# Design review: a minibinder for a Leptospira hemerythrin-like protein

The starting design was an 84-residue minibinder set against a largely helical surface of a hemerythrin-like domain-containing protein from Leptospira. All structures and outcomes here were predicted by computer, and none was measured.

Target sequence: MNIEFYKIQYAEIQKLLNDIEKRLLGEISEDMDELLHELASFSARLKLHLNLEENWIYPEIKNLQLENNLSLAEGFKSRTVDLKNSFKNYYFNWLLPSSILRNESQFREETEKLIFNLRNRIRKEESEVYVLF

Starting binder: MKDEKIVFSVYLPGKDGYGNPKEFTFEGTLKELSKDSGVSEEEVKKFIELELSVFDDFENDEENLKKTKKFLEKIEKKQKKRKR

This is the structural model for those sequences.
């Protein structure tokens, strides 16, 4: 397993999060096309990343010869499931431009929360899980 | 979803069938995407909803990839004709 591949995927996701966050500082309606493309690419990359983690990283955690490998595996799995569910609901809520424009304040708040939570996940995974490989 | 422009992306193996992943991005109203793909608006909507749901389920990954690749190839081919 090549853990650098997963680190690179997160770096690419982080670049998209930075771009989306910049949009939130400005007028959302002015650059709606750019925002829609950034959200679409972010969704596709996150979907691929989480699926690869669940199929390839999660089983390898259980195979580590560590005292706490099962606890690490369970924590990793639980956080992956939680993120999948919250992101699925997030993206479904904000797929349509009219939904965003009608509810700009809520969109900003939910997007900021998603970015904050995802950055915390990335930090935790890289410091606690990825270092083991 | 009817009159609004949707932007949707997926990562799939390249259209040459080799395993290198490629990002495909689609944009348009359901009507435009239906025209480009050659399937009904209802089928386009179901495709988008299926892609969103795959976050939770990998049981049909190979089948979903085949359906997705076929769908994307139709749209890409049509959109290339329009741009040229």
């Amino acid at each position: 397993m090549n853990i650098e591949f997963y680190k690179i995927q997160y770096a690419e996701i982080q670049k998209l999060l930075n771009d989306i966050e910049k949009r939130l500082l400005g007028e959302i309606s002015e650059d709606m096309d750019e925002l829609l493309h950034e959200l679409a690419s972010f969704s596709a990359r996150l979907k691929l990343h989480l699926n690869l983690e669940e199929n390839w990283i999660y089983p390898e955690i259980k195979n580590l010869q560590l005292e706490n490998n099962l606890s690490l595996a369970e924590g990793f799995k639980s956080r992956t499931v939680d993120l999948k569910n919250s992101f699925k609901n997030y993206y479904f809520n904000w797929l349509l431009p009219s939904s965003i424009l009608r509810n700009e304040s809520q969109f900003r708040e939910e997007t900021e929360k998603l970015i904050f939570n995802l950055r915390n996940r990335i930090r935790k995974e890289e410091s606690e899980v990825y270092v083991l490989f | 979803m009817k009159d609004e422009k949707i932007v949707f992306s997926v990562y799939l193996p390249g259209k040459d069938g080799y395993g290198n992943p490629k990002e495909f991005t689609f944009e348009g109203t359901l009507k435009e995407l239906s025209k480009d793909s050659g399937v009904s608006e209802e089928e386009v909507k179901k495709f988008i909803e299926l892609e969103l749901s795959v976050f939770d389920d990998f049981e049909n990954d190979e089948e979903n990839l085949k359906k997705t690749k076929k769908f994307l190839e139709k749209i890409e081919k049509k959109q290339k004709k329009r741009k040229r």

The binder's first strand laid Val7, Ser9 and Tyr11 along the target from Leu36 to Leu48, and its second supplied polar contacts. Its N-terminal loop met target Leu96, Pro97 and Ser98, while binder Leu52 and Phe55 lay against target Tyr91, Lys47, Lys84 and Phe87. Every mutation below was made in the binder, on the current lead.

## Lysine 35 to glutamate, lysine 46 to glutamate, aspartate 61 to asparagine

None of the original residues touched the target consistently. As a variant of the starting design, this mutant was predicted to be about equally effective, and was not kept. The replacements made no lasting contacts either, which probably explains why the charge changes mattered little.

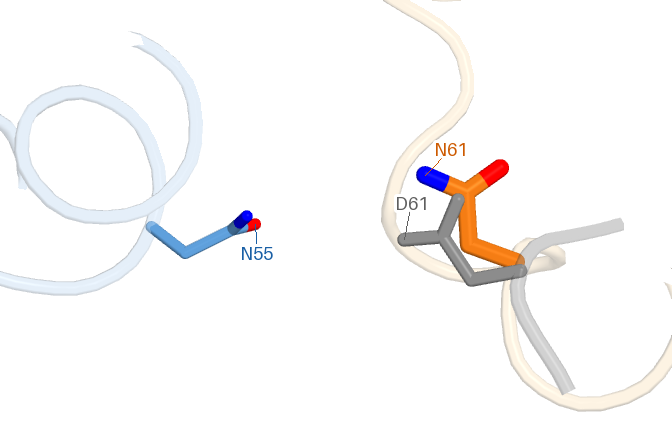
Aspartate 61 to asparagine near target Asn55, with the old side chain gray, the new one orange and the target blue. In every panel, a dashed line is a polar contact in that particular model; the description keeps to bonds found in a majority of the models.

## Leucine 52 to valine

Binder Leu52, in the second helix, rested against target Tyr91. Mutant and current lead were predicted to bind about the same, so leucine stayed. Valine reached target Phe92 as well as Tyr91, without evident benefit.

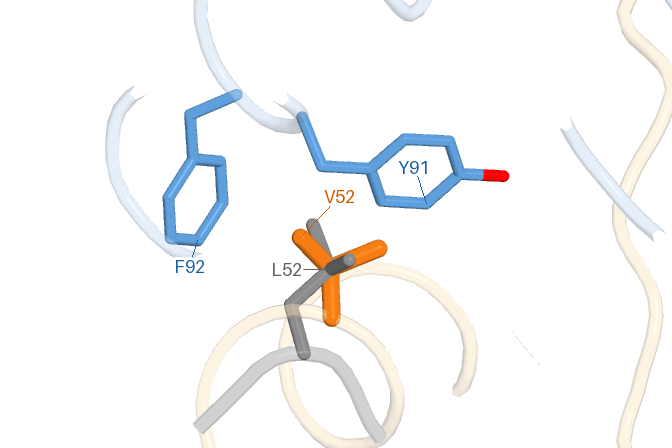
Leucine 52 to valine beside target Tyr91 and Phe92.

## Glutamate 4 to valine, phenylalanine 58 to histidine

Binder Glu4 lay against target Pro97 and hydrogen-bonded to Ser98, while binder Phe58 grazed target Asn51. Set against the current lead, the mutant's predicted binding was far inferior. It could not be placed reliably on the target. Valine's inability to form side-chain hydrogen bonds may have contributed, but neither mutation was tested alone.

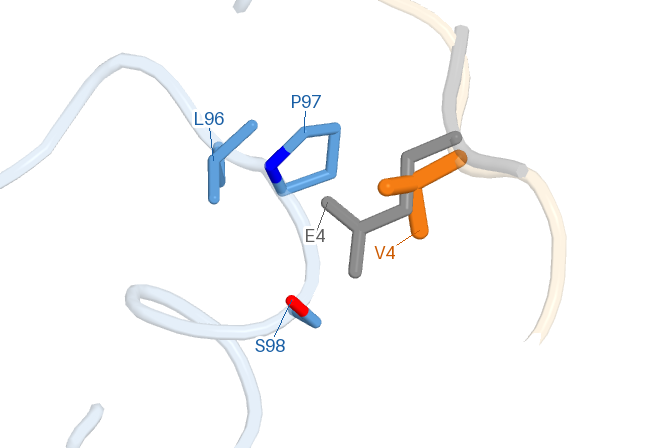
Glutamate 4 to valine with target Leu96, Pro97 and Ser98.

## Asparagine 64 to lysine

Asn64, in the binder's third helix, had no lasting target contact. In the model, lysine appeared to leave the binder far better at binding, and this mutant became the current lead. Lys64 also made no stable contact. Elsewhere, binder Tyr18 settled against target Leu48 and Leu52, while a salt bridge to target Arg45 and packing against target Phe87 disappeared. The effect was presumably indirect, and the contacts do not explain its size.

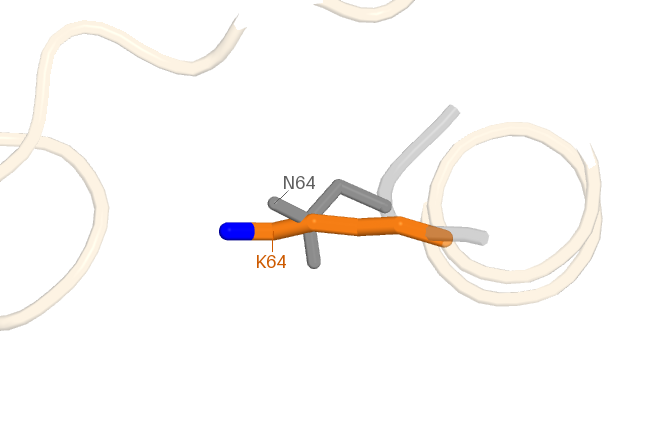
Asparagine 64 to lysine, with no target residue near enough to show.

## Leucine 52 to valine, with Lys64 present

Binder Leu52 still rested on target Tyr91. This time the mutant was a weaker predicted binder than the current lead, and was dropped. Valine again added target Phe92, but binder Tyr18 left target Leu48 and Leu52 for Phe5, and binder Pro13 replaced Pro21 against target Leu48. That distant rearrangement may have outweighed any local gain.

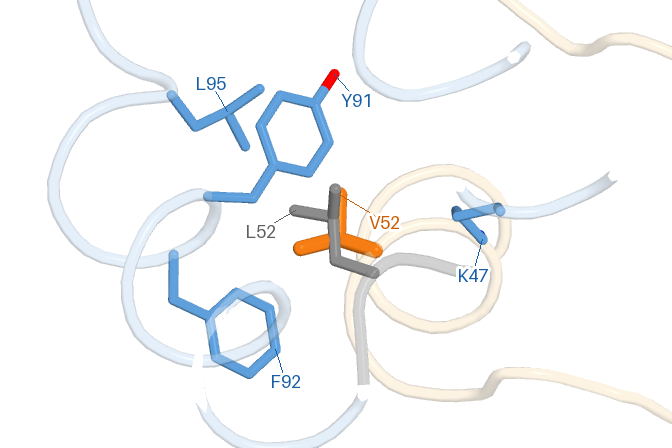
Leucine 52 to valine among target Lys47, Tyr91, Phe92 and Leu95.

## Valine 54 to serine

Val54, in a binder loop, only brushed target Lys47. Mutant and current lead were expected to bind about equally, so the lead stood. Ser54 made a backbone hydrogen bond to that lysine while binder Glu51 lost its salt bridge to it, possibly an even trade.

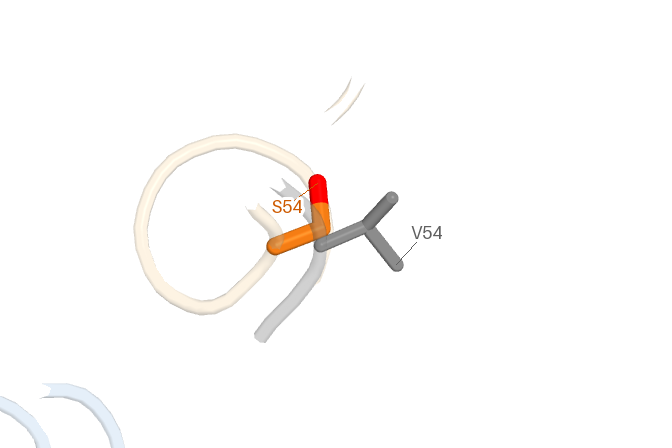
Valine 54 to serine, shown without target residues.

## Valine 7 to glutamate, valine 54 to glutamine

Binder Val7 nestled against target Leu36, His37 and Ala40, and binder Val54 skimmed target Lys47. Beside the current lead, the mutant's computed binding was inferior. Glu7 hydrogen-bonded to target His37 but left Leu36, and Gln54 made a backbone hydrogen bond to target Lys47. Binder Lys5 also lost its salt bridge to target Asp33. A carboxylate may suit this partly nonpolar patch poorly, though its effect was not isolated.

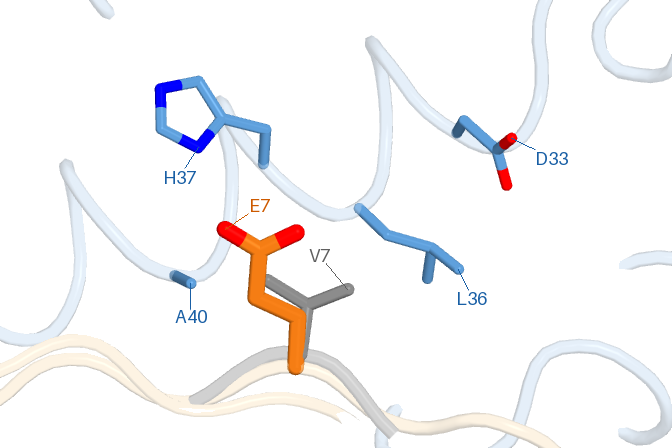
Valine 7 to glutamate with target Asp33, Leu36, His37 and Ala40.

## Glutamate 23 to tyrosine, phenylalanine 55 to isoleucine

Binder Glu23 hydrogen-bonded to target Ser41, and binder Phe55 lay against target Lys47 and Lys84. In the model, the pair appeared to make binding worse. Tyr23 covered target Ala44, Arg45 and Leu48, seemingly displacing binder Tyr11 from the first two. Ile55 hardly reached target Lys47, so either mutation could have been costly.

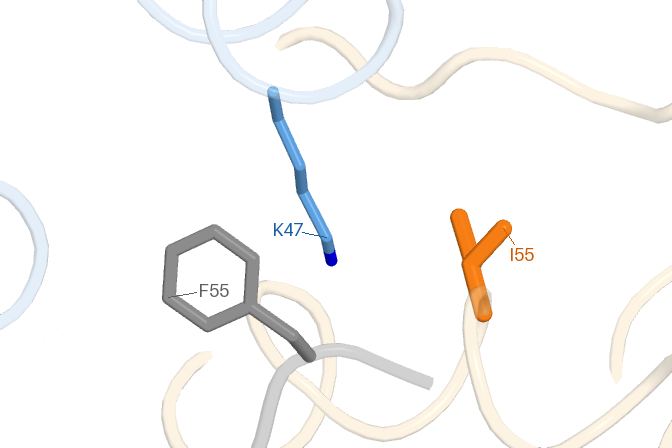
Phenylalanine 55 to isoleucine near target Lys47, with the old binder overlaid on the new pose.

## Serine 9 to leucine, tyrosine 11 to glutamate, threonine 25 to asparagine

On the binder's strands, Ser9 met target Ala40, Tyr11 covered target Ala44, Arg45 and Leu48, and Thr25 grazed target His37. This variant of the current lead was predicted to be a far weaker binder. No dependable bound arrangement emerged. Crowding at position 9 and loss of the aromatic ring were both plausible causes.

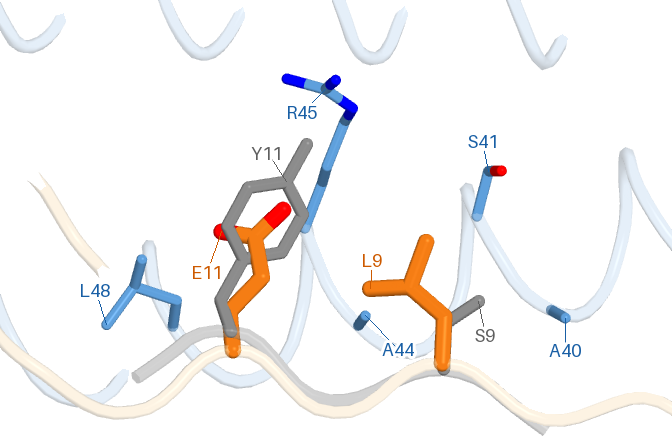
Tyrosine 11 to glutamate and serine 9 to leucine with target Ala40, Ser41, Ala44, Arg45 and Leu48.

## Glutamate 4 to asparagine, leucine 52 to valine, valine 54 to serine

The original residues met target Pro97 and Ser98, Tyr91, and marginally Lys47, respectively. The mutant was predicted to bind tighter than the current lead, and replaced it. Asn4 kept the hydrogen bonds to target Ser98 and added Leu96. Val52 spanned target Tyr91, Phe92 and Leu95, and Ser54 made its backbone hydrogen bond to target Lys47. Neither Val52 nor Ser54 had helped alone, suggesting that Asn4 or the combination was responsible.

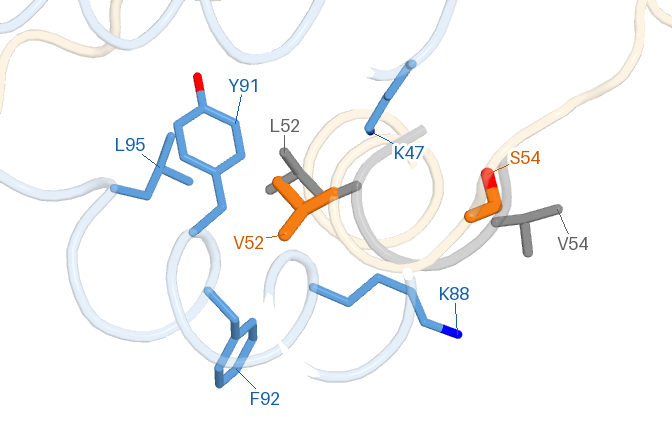
Leucine 52 to valine and valine 54 to serine with target Lys47, Lys88, Tyr91, Phe92 and Leu95.

## Lysine 5 to histidine, serine 9 to threonine, valine 10 to leucine

Binder Lys5 formed a salt bridge with target Asp33, Ser9 sat on target Ala40, and Val10 brushed target Ala44. Against the current lead, modelled binding was far inferior. His5 lacked the salt bridge, Thr9 added target Ala44, and Leu10 stayed peripheral. Binder Met1 and Asn4 lost their packing around target Leu96 and Pro97, so a disturbed N-terminal anchor may have been the cost.

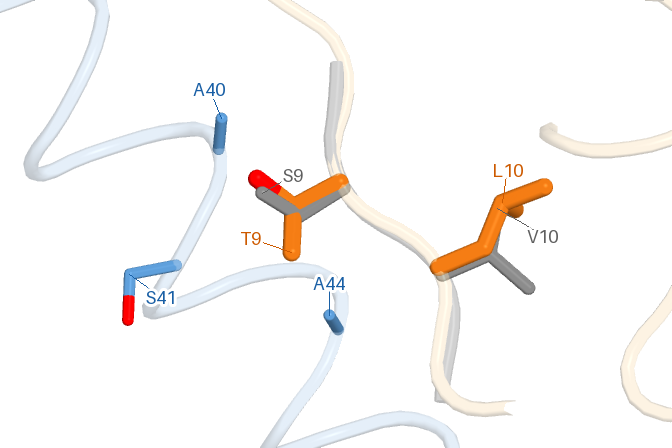
Serine 9 to threonine and valine 10 to leucine with target Ala40, Ser41 and Ala44.

## Glutamate 59 to tyrosine

Glu59, in a binder loop, hydrogen-bonded to target Asn55. In the model, tyrosine appeared to leave the binder worse than the current lead. The ring leaned on target Leu52 and Asn55 without that bond, suggesting that packing was a poor substitute for the polar contact.

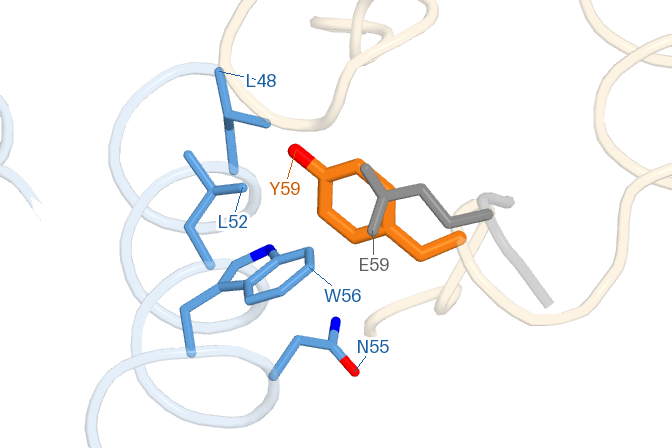
Glutamate 59 to tyrosine with target Leu48, Leu52, Asn55 and Trp56.

## Tyrosine 18 to leucine, isoleucine 48 to lysine, phenylalanine 55 to aspartate

Binder Tyr18 covered target Leu48 and Leu52, Ile48 grazed target Leu95, and Phe55 pressed on target Lys47, Leu50 and Lys84. The mutant was a far weaker predicted binder than the current lead. The binder shifted, with Leu18 meeting target Phe5 and Lys48 meeting target Leu95. Asp55 merely skimmed target Asn51, hinting that opposite charge could not replace a ring lying against the lysines, although the other mutations clouded that reading.

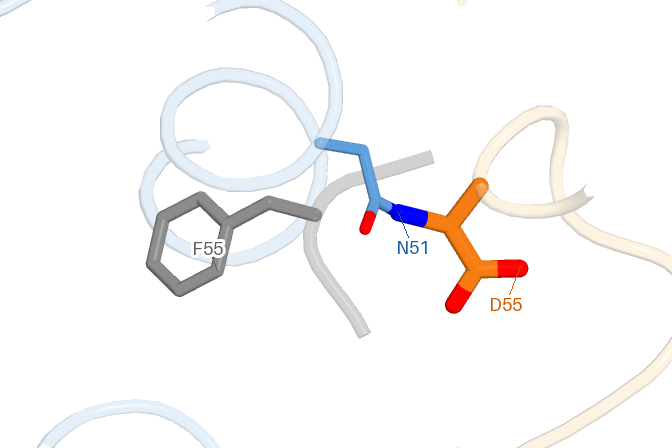
Phenylalanine 55 to aspartate near target Asn51, with the old binder overlaid on the new pose.

## Phenylalanine 8 to leucine, tyrosine 18 to glutamate

Binder Phe8 touched target Tyr91, and binder Tyr18 lay on target Leu48 and Leu52. Mutant and current lead were computed to bind about the same, and the lead stood. Leu8 preserved its contact, whereas Glu18 held none. Tyr18 may therefore have been dispensable, or a gain from Leu8 may have masked its loss.

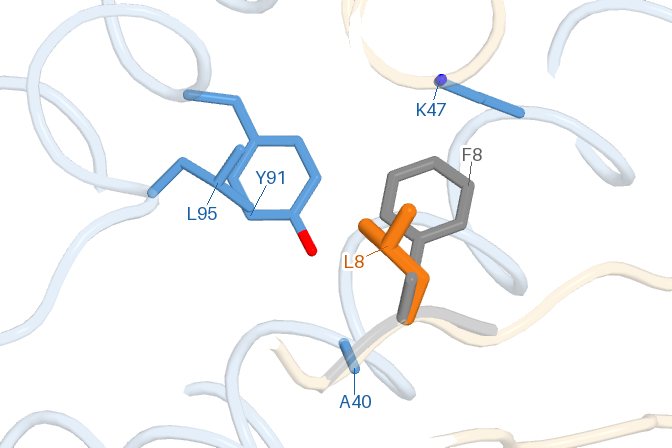
Phenylalanine 8 to leucine with target Ala40, Lys47, Tyr91 and Leu95.

## Phenylalanine 8 to leucine, phenylalanine 26 to leucine

Binder Phe8 rested on target Tyr91, while Phe26, on the second strand, had no regular target partner. Set against the current lead, the mutant's predicted binding was superior, and both mutations were carried forward. Leu8 kept target Tyr91, Leu26 stayed off the interface, and binder Glu27 gained packing against target His37. The smaller side chains may have let the strands settle, but neither was tested alone.

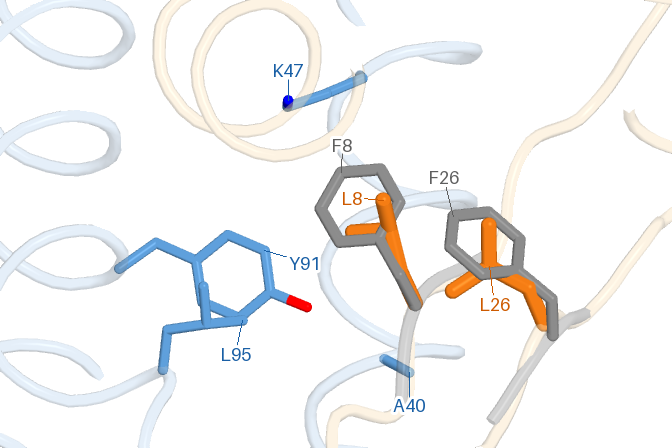
Phenylalanines 8 and 26 to leucine with target Ala40, Lys47, Tyr91 and Leu95.

## Lysine 5 to phenylalanine, leucine 8 to tryptophan, tyrosine 11 to leucine

Binder Lys5 paired with target Asp33, Leu8 touched target Tyr91, and Tyr11 both packed against and hydrogen-bonded to target Arg45. In the model, these mutations appeared to make binding far worse. The binder's placement became uncertain. Removing two polar interactions while adding bulk at position 8 was a plausible cause.

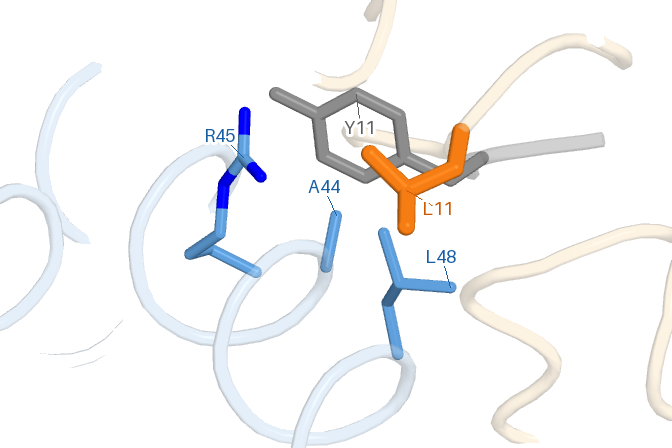
Tyrosine 11 to leucine with target Ala44, Arg45 and Leu48, the mutant overlaid on the earlier pose.

## Valine 52 to alanine, phenylalanine 55 to lysine

Binder Val52 covered target Tyr91, Phe92 and Leu95, while binder Phe55 lay among target Lys47, Leu50, Lys84 and Lys88. The mutant was predicted to be a weaker binder than the current lead. Ala52 retained only target Tyr91, Lys55 found no lasting partner, and nearby hydrogen bonds to target Lys47, Asn51 and Asn55 vanished. Reduced nonpolar surface and repulsion between lysines may both have contributed.

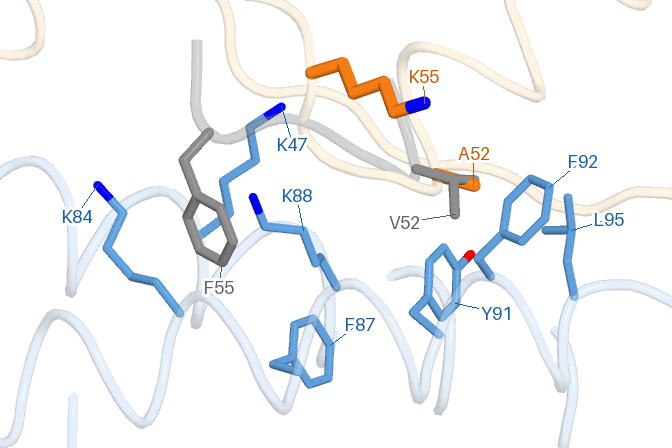
Valine 52 to alanine and phenylalanine 55 to lysine with target Lys47, Lys84, Phe87, Lys88, Tyr91, Phe92 and Leu95.

## Glutamate 51 to glutamine

Binder Glu51 made a backbone hydrogen bond to target Lys47. Mutant and current lead were predicted to bind about equally, so glutamate stayed. Gln51 kept the bond, which presumably needed no side-chain charge.

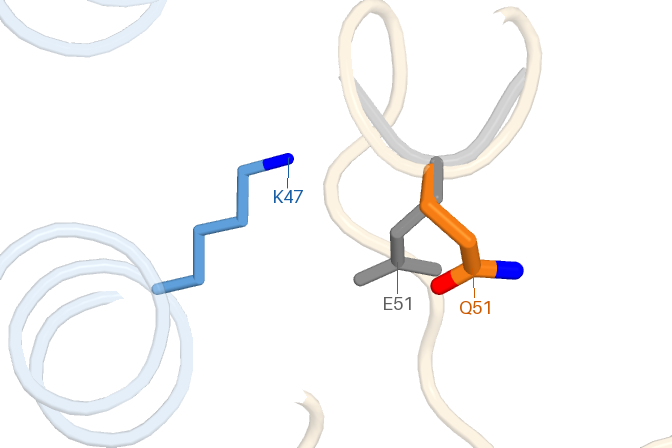
Glutamate 51 to glutamine beside target Lys47.

## The final lead and what the target favored

The best design carried Asn4, Leu8, Leu26, Val52, Ser54 and Lys64. It was predicted to bind far better than the start, with a confidently modelled interface.

Final binder: MKDNKIVLSVYLPGKDGYGNPKEFTLEGTLKELSKDSGVSEEEVKKFIELEVSSFDDFENDEEKLKKTKKFLEKIEKKQKKRKR

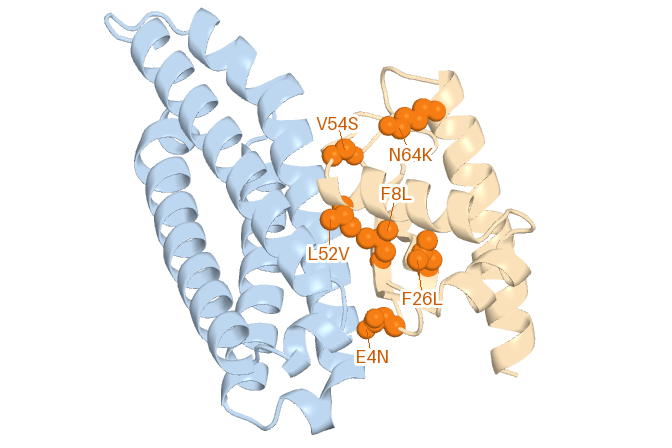
The final complex, with the target pale blue, the binder pale orange and the mutated side chains as orange spheres.

The predictions favored a binder strand with nonpolar Val7 against target Leu36 and His37, small Ser9 against target Ala40, and aromatic, hydrogen-bonding Tyr11 over target Ala44, Arg45 and Leu48. At the N-terminus, they favored a polar residue at position 4 for target Ser98 and lysine at 5 for target Asp33. Medium aliphatic side chains at binder positions 8 and 52 suited the patch around target Tyr91, Phe55 suited the target's lysine cluster, and polar loop contacts served target Asn51 and Asn55. Away from the interface, Lys64 gave the only improvement traced to a single mutation.

The predictions disfavored tyrosine at 59, along with mutants that put charge at 7, enlarged Ser9, or replaced Lys5, Tyr11 or Phe55. Apart from the first, those warnings came from combined mutations, so each position's share remained uncertain.